# Editing a nanobody against the terminase small subunit

Target, the terminase small subunit: MSLEDDIESQLKRDKRVLERGKSLQRLLQSSDFKSVIVNGFLREYALHLVYQRAKSTEDGDTTSRKIDAIAELKAYLDNVLAEAATAQKSVDEASDALVKIRNHEDEA

Starting nanobody, numbered sequentially along its chain: EVQLVESGGGLVQPGRSLTLSCAASGFAKGALQMGWYRQAPGKQRELVAAIGIINTEYADSVKGRFTISRDNAKNSIYLQMNSLRPEDTALYYCAAEELWSDEQYWGQGTQVTVSS

Modelled complex:
């Protein structure tokens, strides 16, 4: 594959990652998402489960697994944002590289 | 604990440029979005520009003239204001929204006056 084809392939992959991050950014700015997921599920429900675990002997393992699952969702969402930030930098670099290739070809 | 400190306002002539700075401190989880709002006398506060982790937004009235940027190492955002007009005269506020929170924070404001 040519250098230009490699750059374009990576750009396509990065744009897909970037689009997922952009969708999550918009969701995180939504008041409904903040109410239901950020404050409700990730904070209030997680805290409720912590207290429930402390009071229950019979379902302690199950409650702990629920807490872990909440933490995994938050970790996944953090990673979606982190990967999108990296993809944005890669898109910017790939765009600059293509401009330089075109300018070099024009000069030649 | 979270503090936003604006600087860079002043009196400038129409057509000139000015750069606003906002330094942030005290975030536990980082900022989801930071931005600039402005309020002219007798008007509602309006968004000027915002920068998220991944995207930027601009008010239609400033597109092409203003540029928002972010320096993560300094926990700072900047607003480069070019081709200033008298209608850009306002008190400019830095605002930030914390990641994984519904908390929003505001600076004290810095005055920008565009006049001959």
């Amino acid at each position: 594959m040519s250098l230009e084809d490699d750059i374009e392939s990576q750009l396509k992959r990065d744009k897909r990652v970037l689009e997922r991050g952009k969708s999550l950014q918009r969701l995180l700015q939504s008041s409904d998402f903040k109410s239901v997921i950020v404050n409700g599920f990730l904070r209030e429900y997680a805290l409720h489960l912590v207290y429930q675990r402390a009071k229950s002997t019979e379902d302690g393992d199950t409650t702990s697994r629920k807490i872990d699952a909440i933490a995994e969702l938050k970790a996944y969402l953090d990673n979606v944002l982190a990967e999108a930030a990296t993809a944005q930098k890669s898109v910017d670099e790939a765009s600059d590289a293509l401009v330089k290739i075109r300018n070099h070809e024009d000069e030649a | 604990e979270v503090q936003l400190v604006e600087s860079g306002g002043g009196l400038v002539q129409p057509g000139r440029s000015l750069t606003l700075s906002c330094a942030a401190s005290g975030f536990a989880k980082g900022a989801l979005q930071m931005g600039w709002y402005r309020q002219a006398p007798g008007k509602q506060r309006e968004l000027v520009a915002a920068i998220g982790i991944i995207n930027t937004e601009y008010a239609d009235s400033v597109k092409g003239r203003f540029t928002i940027s972010r320096d993560n190492a300094k926990n700072s955002i900047y607003l480069q204001m070019n081709s200033l007009r008298p209608e850009d005269t306002a008190l400019y506020y830095c605002a930030a929204e914390e990641l994984w929170s519904d908390e929003q924070y505001w600076g004290q404001g810095t005055q920008v006056t565009v006049s001959s």

All structures and outcomes here are computed predictions, plausible but unverified by measurement.

## The CDR loops and the target helices

Round 1: What does N55H+S101F+D102H do to the starting nanobody?

Result: It is predicted to bind worse, so the start remains the working design. Binder Asp102 originally hydrogen-bonds to target Asn39, while binder Asn55 and Ser101 only graze the surface. The variant cannot be placed reliably, leaving its contacts unknown.

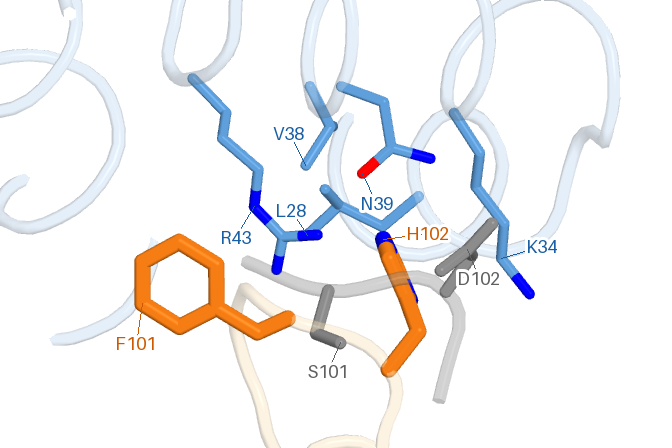
D102H+S101F near target Val38 and Asn39, with old side chains gray, new ones orange and target residues blue. The close-ups each come from a single predicted structure, whose polar contacts are dashed; a bond that most other predictions lack is treated as absent in the text.

Round 2: How does A31F+I54V fare?

Result: The pair is predicted to boost binding greatly and is carried forward. In CDR2, the smaller valine keeps isoleucine's packing against target Leu18, Lys22 and Ala84, but not Gly21. Binder position 31 makes no lasting contact either way, and binder Leu32 gains packing against target Gln29. These modest shifts do not explain so large a gain.

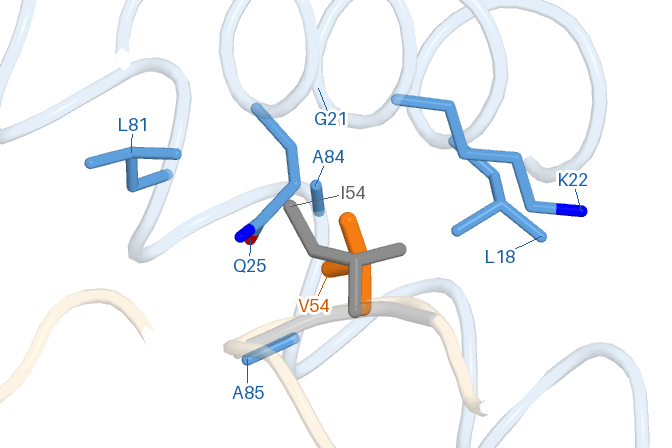
I54V beside target Leu18, Gly21, Lys22 and Ala84.

Round 3: What follows from N55L+W100V?

Result: It scores far below the working design and is set aside, with no dependable pose. Binder Asn55 normally rests against target Gln25. In CDR3, Trp100 lies against target Leu28, Val38, Leu42, Lys74, Leu77 and Asp78, hydrogen-bonding to the last. Valine is probably too small to cover this largely hydrophobic patch.

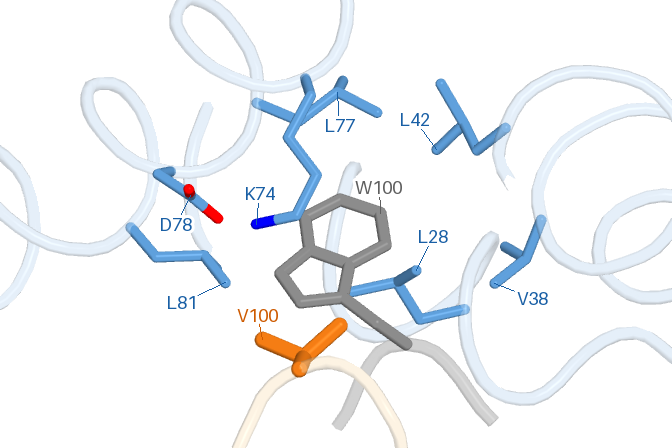
W100V among target Leu28, Val38, Leu42 and Asp78.

Round 4: What is the effect of G30R+G52L?

Result: The variant is predicted to bind better and becomes the working design. Where the glycines offer little contact, binder Leu52 packs against target Gln25 and Gln29, and binder Arg30 forms a salt bridge with target Asp78, though near the target's like-charged Lys74. Target Gln25 also trades a hydrogen bond with binder Leu32 for bonds with binder Val54 and Asn55. Either edit could supply the gain.

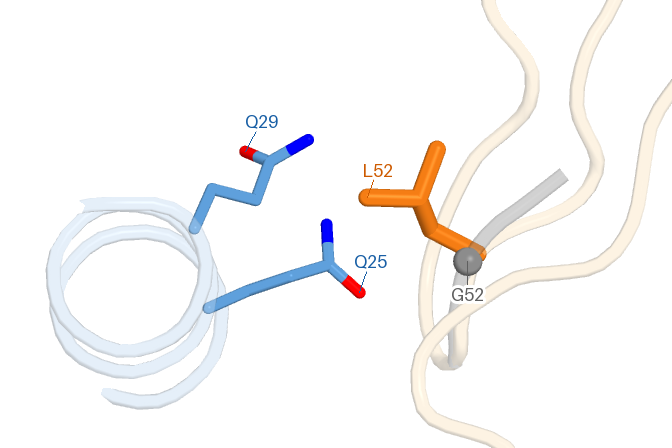
G52L beside target Gln25 and Gln29.

Round 5: Where does R30I+V54E+E97W land?

Result: Far below the working design, which stands. The edits remove salt bridges from binder Arg30 and Glu97 to target Asp78 and Lys34, respectively, and put a charge where valine meets target Leu18 and Ala84. Any of these might hurt, but no trustworthy pose emerges.

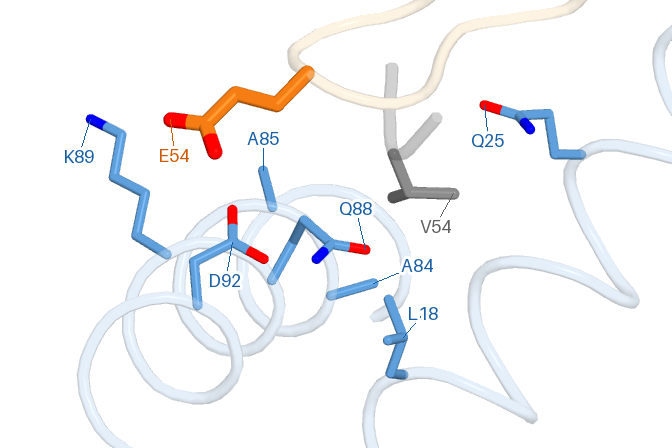
V54E overlaid on the earlier pose, near target Leu18, Ala84 and Gln88.

## CDR3 and the surface around target Leu28 and Asp78

Round 6: How does Q33S+E98I+W100Y compare?

Result: It scores above the working design and replaces it. Binder Tyr100 loses tryptophan's packing against target Val38 and Leu42 but keeps the other contacts. It adds a hydrogen bond to the backbone of target Asp78, and its own backbone bonds to target Arg43. Binder position 33 still only brushes target Gln29, position 98 makes no stable contact, and binder Arg30 no longer sits close to target Lys74. No single edit can take the credit.

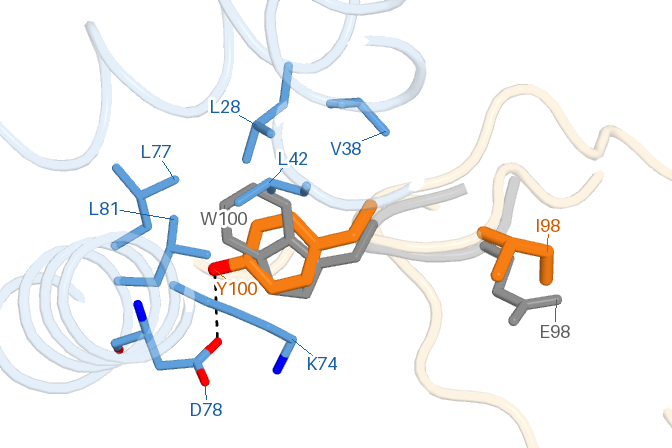
W100Y+E98I with target Leu28, Lys74, Leu77 and Asp78.

Round 7: What does M34I+Y100W change?

Result: Predicted binding is about the same, and neither edit is kept. Tryptophan regains target Val38 and Leu42 while giving up tyrosine's extra hydrogen bonds, plausibly an even trade. Neither side chain at binder position 34 engages the target.

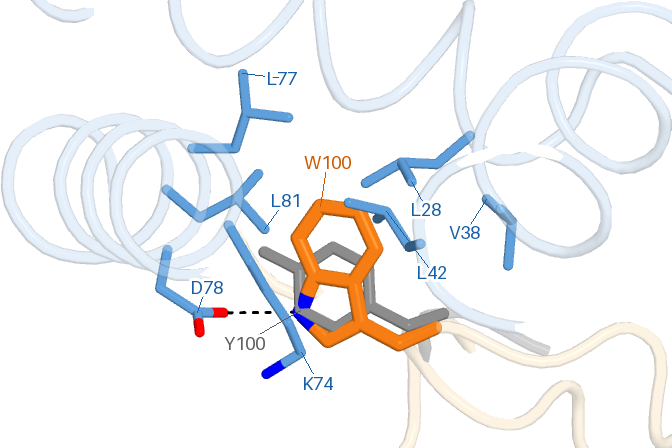
Y100W among target Val38, Leu42 and Asp78.

Round 8: What happens with L52Q+V54W+Y100S?

Result: These edits are predicted to diminish binding sharply and are dropped. No clear pose forms. Serine lacks the ring that lies against target Leu28 and Leu77, tryptophan may crowd valine's spot by target Gly21, and glutamine replaces a leucine packed against target Gln25.

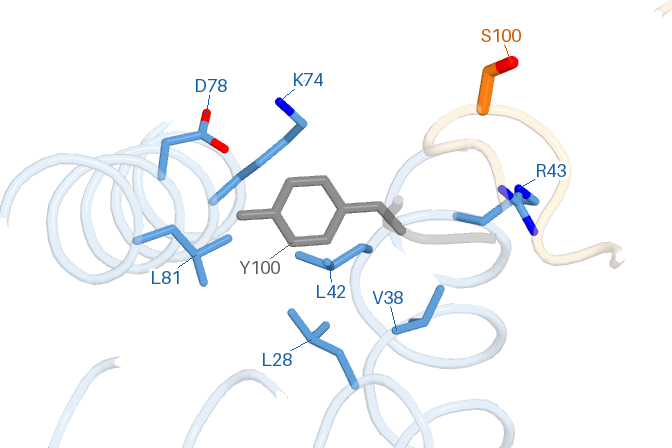
Y100S overlaid on the earlier pose, near target Leu28, Arg43 and Asp78.

Round 9: How does E97D+Y100W perform?

Result: It scores about level with the working design, which stays. The shorter Asp97 of the binder loses glutamate's salt bridge to target Lys34 and hydrogen bond to target Gln29. Those links may be dispensable, or offset by added packing from binder Trp100, Leu52 and Val54.

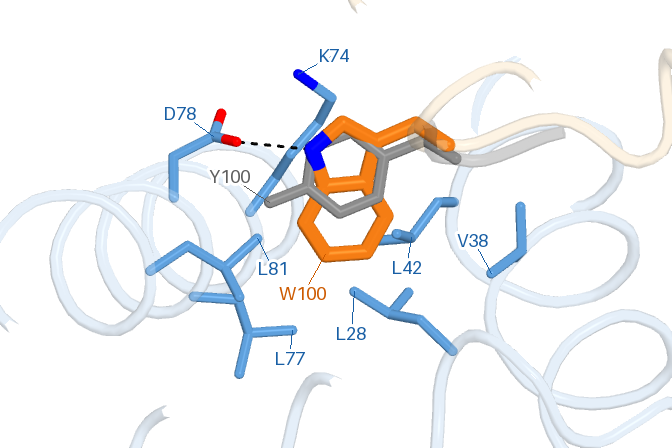
Y100W with target Leu28, Val38 and Leu42.

Round 10: What comes of S33V+Y100R+S101R?

Result: The variant is predicted to bind far worse and is discarded. Binder Ser33 and Ser101 make only glancing contacts, whereas Tyr100 packs extensively. The arginines may be repelled by target Lys34, Arg43 and Lys74, though the model finds no convincing placement.

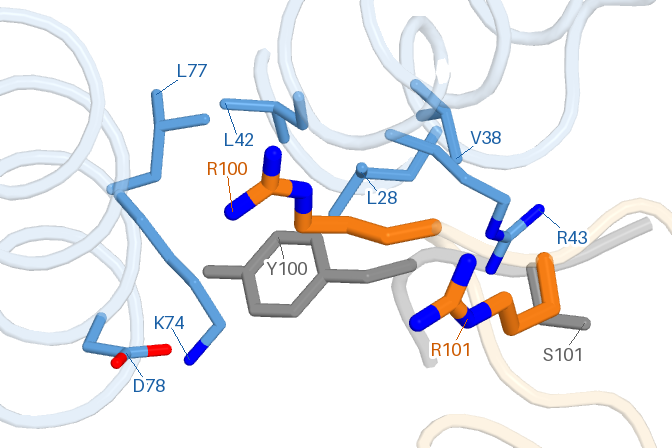
Y100R+S101R overlaid on the earlier pose, near target Arg43 and Lys74.

Round 11: What does L99T+D102L do?

Result: It scores far below the working design and is not adopted. Binder Leu99 packs against target Leu81, which the smaller, more polar threonine only skims. Binder Leu102 rests against target Lys34 and Asn39, but its side chain cannot make aspartate's hydrogen bond to Asn39. Binder Glu97 also loses its bond to target Gln29. Either edit may be responsible.

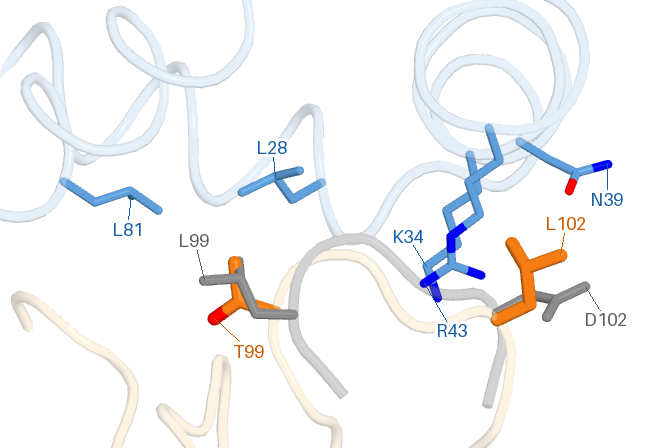
D102L+L99T beside target Lys34, Asn39 and Leu81.

## CDR2 and CDR3 across the site

Round 12: How does V54K+Y100T+D102E fare?

Result: Much worse binding is predicted, and the working design holds. Lysine brings charge to the spot by target Ala84, threonine removes the aromatic ring, and glutamate lengthens the side chain that bonds to target Asn39. Without a reliable structure, the cause stays open.

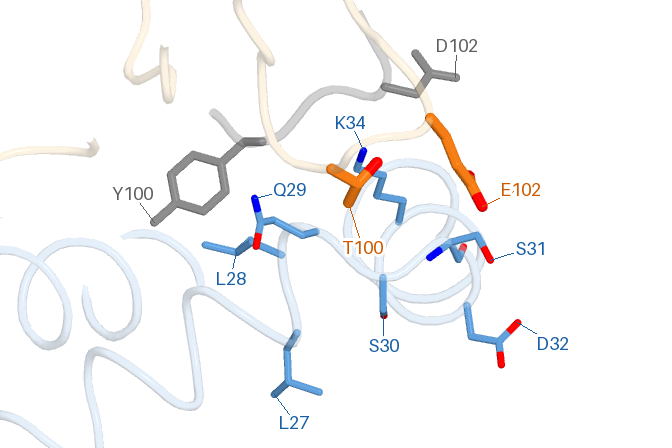
Y100T+D102E overlaid on the earlier pose, with target Leu28, Gln29 and Lys34.

Round 13: What is the effect of N55G+Y100W?

Result: Predicted binding hardly moves, so nothing is carried forward. Glycine gives up binder Asn55's packing against target Lys22 and hydrogen bond to target Gln25, while binder Val54 picks up the lysine contact. Tryptophan again exchanges hydrogen bonds for wider packing.

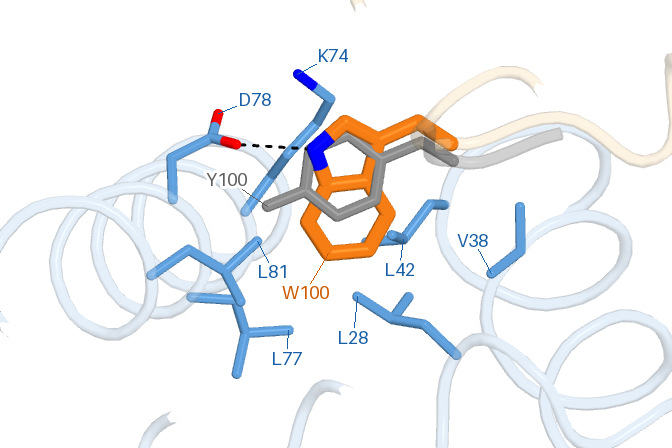
Y100W near target Leu42, Leu77 and Asp78.

Round 14: Where does I53V+Y100V land?

Result: It scores far below the working design and is dropped, lacking a credible pose. Binder Ile53 packs against target Leu81 and bonds through its backbone to target Gln25. Shortening it may cost something, but losing the ring at position 100 seems the likelier cause, given the earlier rounds.

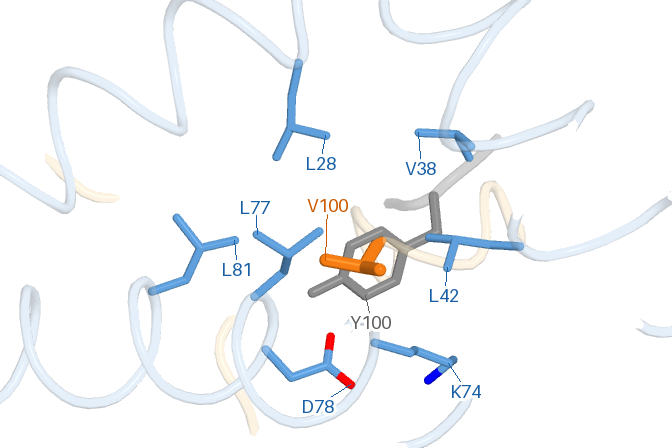
Y100V among target Leu28, Leu77, Asp78 and Leu81.

Round 15: What follows from V54L+N55G?

Result: The variant roughly ties with the working design, which is retained. Binder Leu54 keeps valine's contacts and also reaches target Lys22 and Ala85. That may balance the loss of binder Asn55's contacts, of Ile53's packing against target Leu81 and of Glu97's bond to target Gln29.

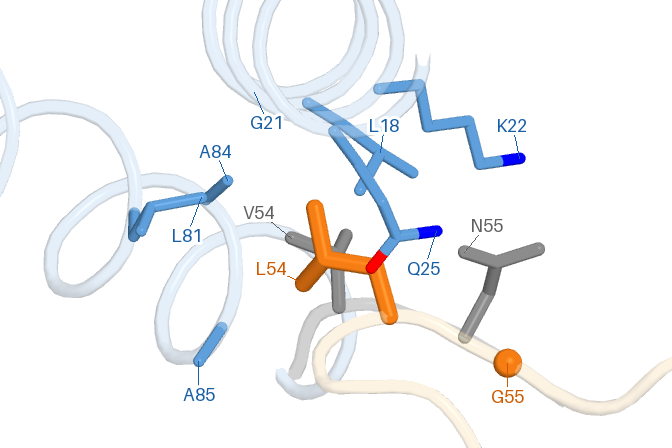
V54L+N55G beside target Lys22, Gln25, Ala84 and Ala85.

## CDR1 and the neighboring loops

Round 16: What does R30N+N55G change?

Result: It is predicted to bind about equally well and is not kept. Binder Asn30 and Gly55 make no lasting contacts, so the salt bridge to target Asp78 and a hydrogen bond to target Gln25 disappear. Neither appears essential.

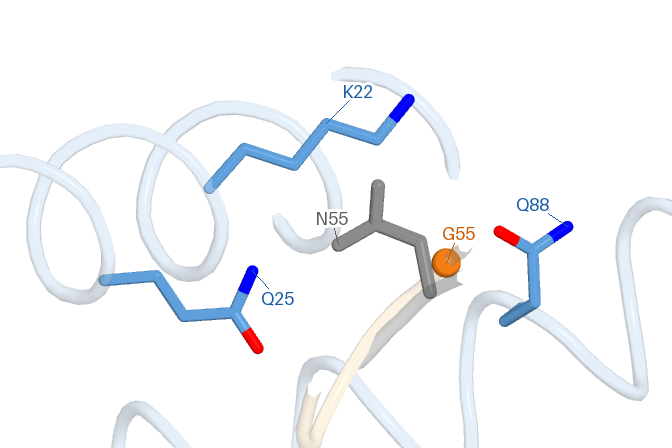
N55G near target Lys22, Gln25 and Gln88.

Round 17: How does L32Y+V54E+S101T compare?

Result: The combination is predicted to diminish binding greatly and is set aside, its placement unresolved. Tyrosine may be too bulky where binder Leu32 meets target Leu28 and Gln29, and glutamate may suit the surface at target Gly21 and Ala84 poorly. Binder Ser101 has little contact to lose.

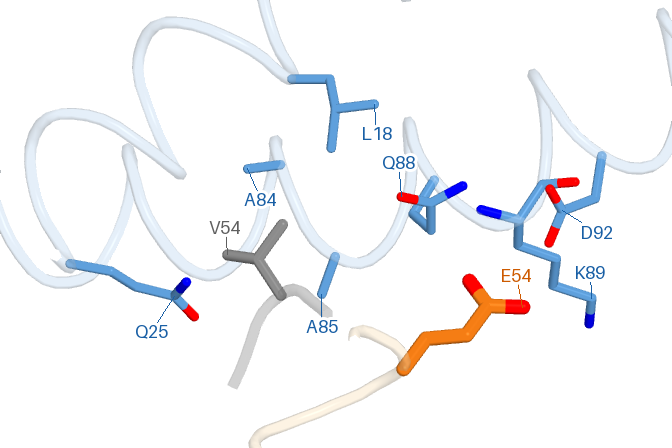
V54E overlaid on the earlier pose, near target Gln25, Ala84 and Ala85.

Round 18: What happens with Y100D+S101Y?

Result: It is predicted to bind far worse, leaving the working design unchanged. Aspartate replaces the ring with a negative charge that target Asp78 could repel, and tyrosine adds bulk near target Val38 and Arg43. No firm pose is available to confirm either effect.

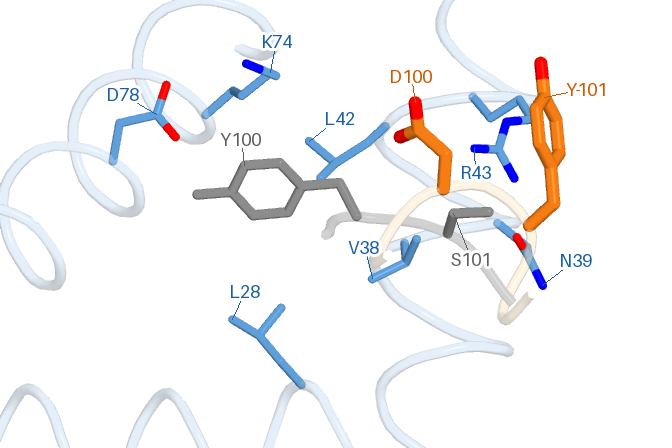
Y100D+S101Y overlaid on the earlier pose, near target Val38, Arg43 and Asp78.

## The whole interface

The best design comes from round 6 and carries G30R+A31F+Q33S+G52L+I54V+E98I+W100Y. It is predicted to bind far better than the start, with moderate confidence in its modelled interface.

Final nanobody: EVQLVESGGGLVQPGRSLTLSCAASGFAKRFLSMGWYRQAPGKQRELVAAILIVNTEYADSVKGRFTISRDNAKNSIYLQMNSLRPEDTALYYCAAEILYSDEQYWGQGTQVTVSS

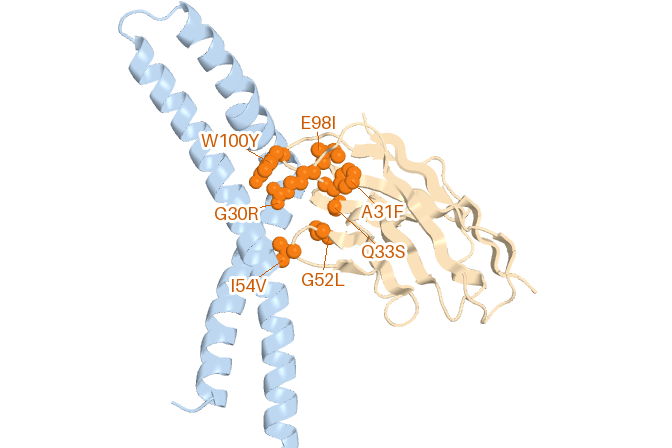
The final complex, with the target pale blue, the binder pale orange and side chains that differ from the start as orange spheres.

The predictions favor an aromatic residue, tyrosine or tryptophan, at binder position 100, covering target Leu28, Lys74 and Leu77 and hydrogen-bonding to target Asp78. They also favor aliphatic packing nearby: binder Leu32 against target Leu28, Leu52 against target Gln25, Ile53 and Leu99 against target Leu81, and valine or leucine at position 54 against target Ala84. Hydrogen bonds from the CDR2 backbone to target Gln25 and from binder Asp102 to target Asn39 complete the pattern. The polar contacts of binder Arg30, Asn55 and Glu97 look more expendable.

The predictions disfavor small or charged residues at binder position 100, charge or tryptophan at 54, and the tested replacements of Ser101 and Asp102. All of these come with other edits, so each warning is an inference from a recurring pattern.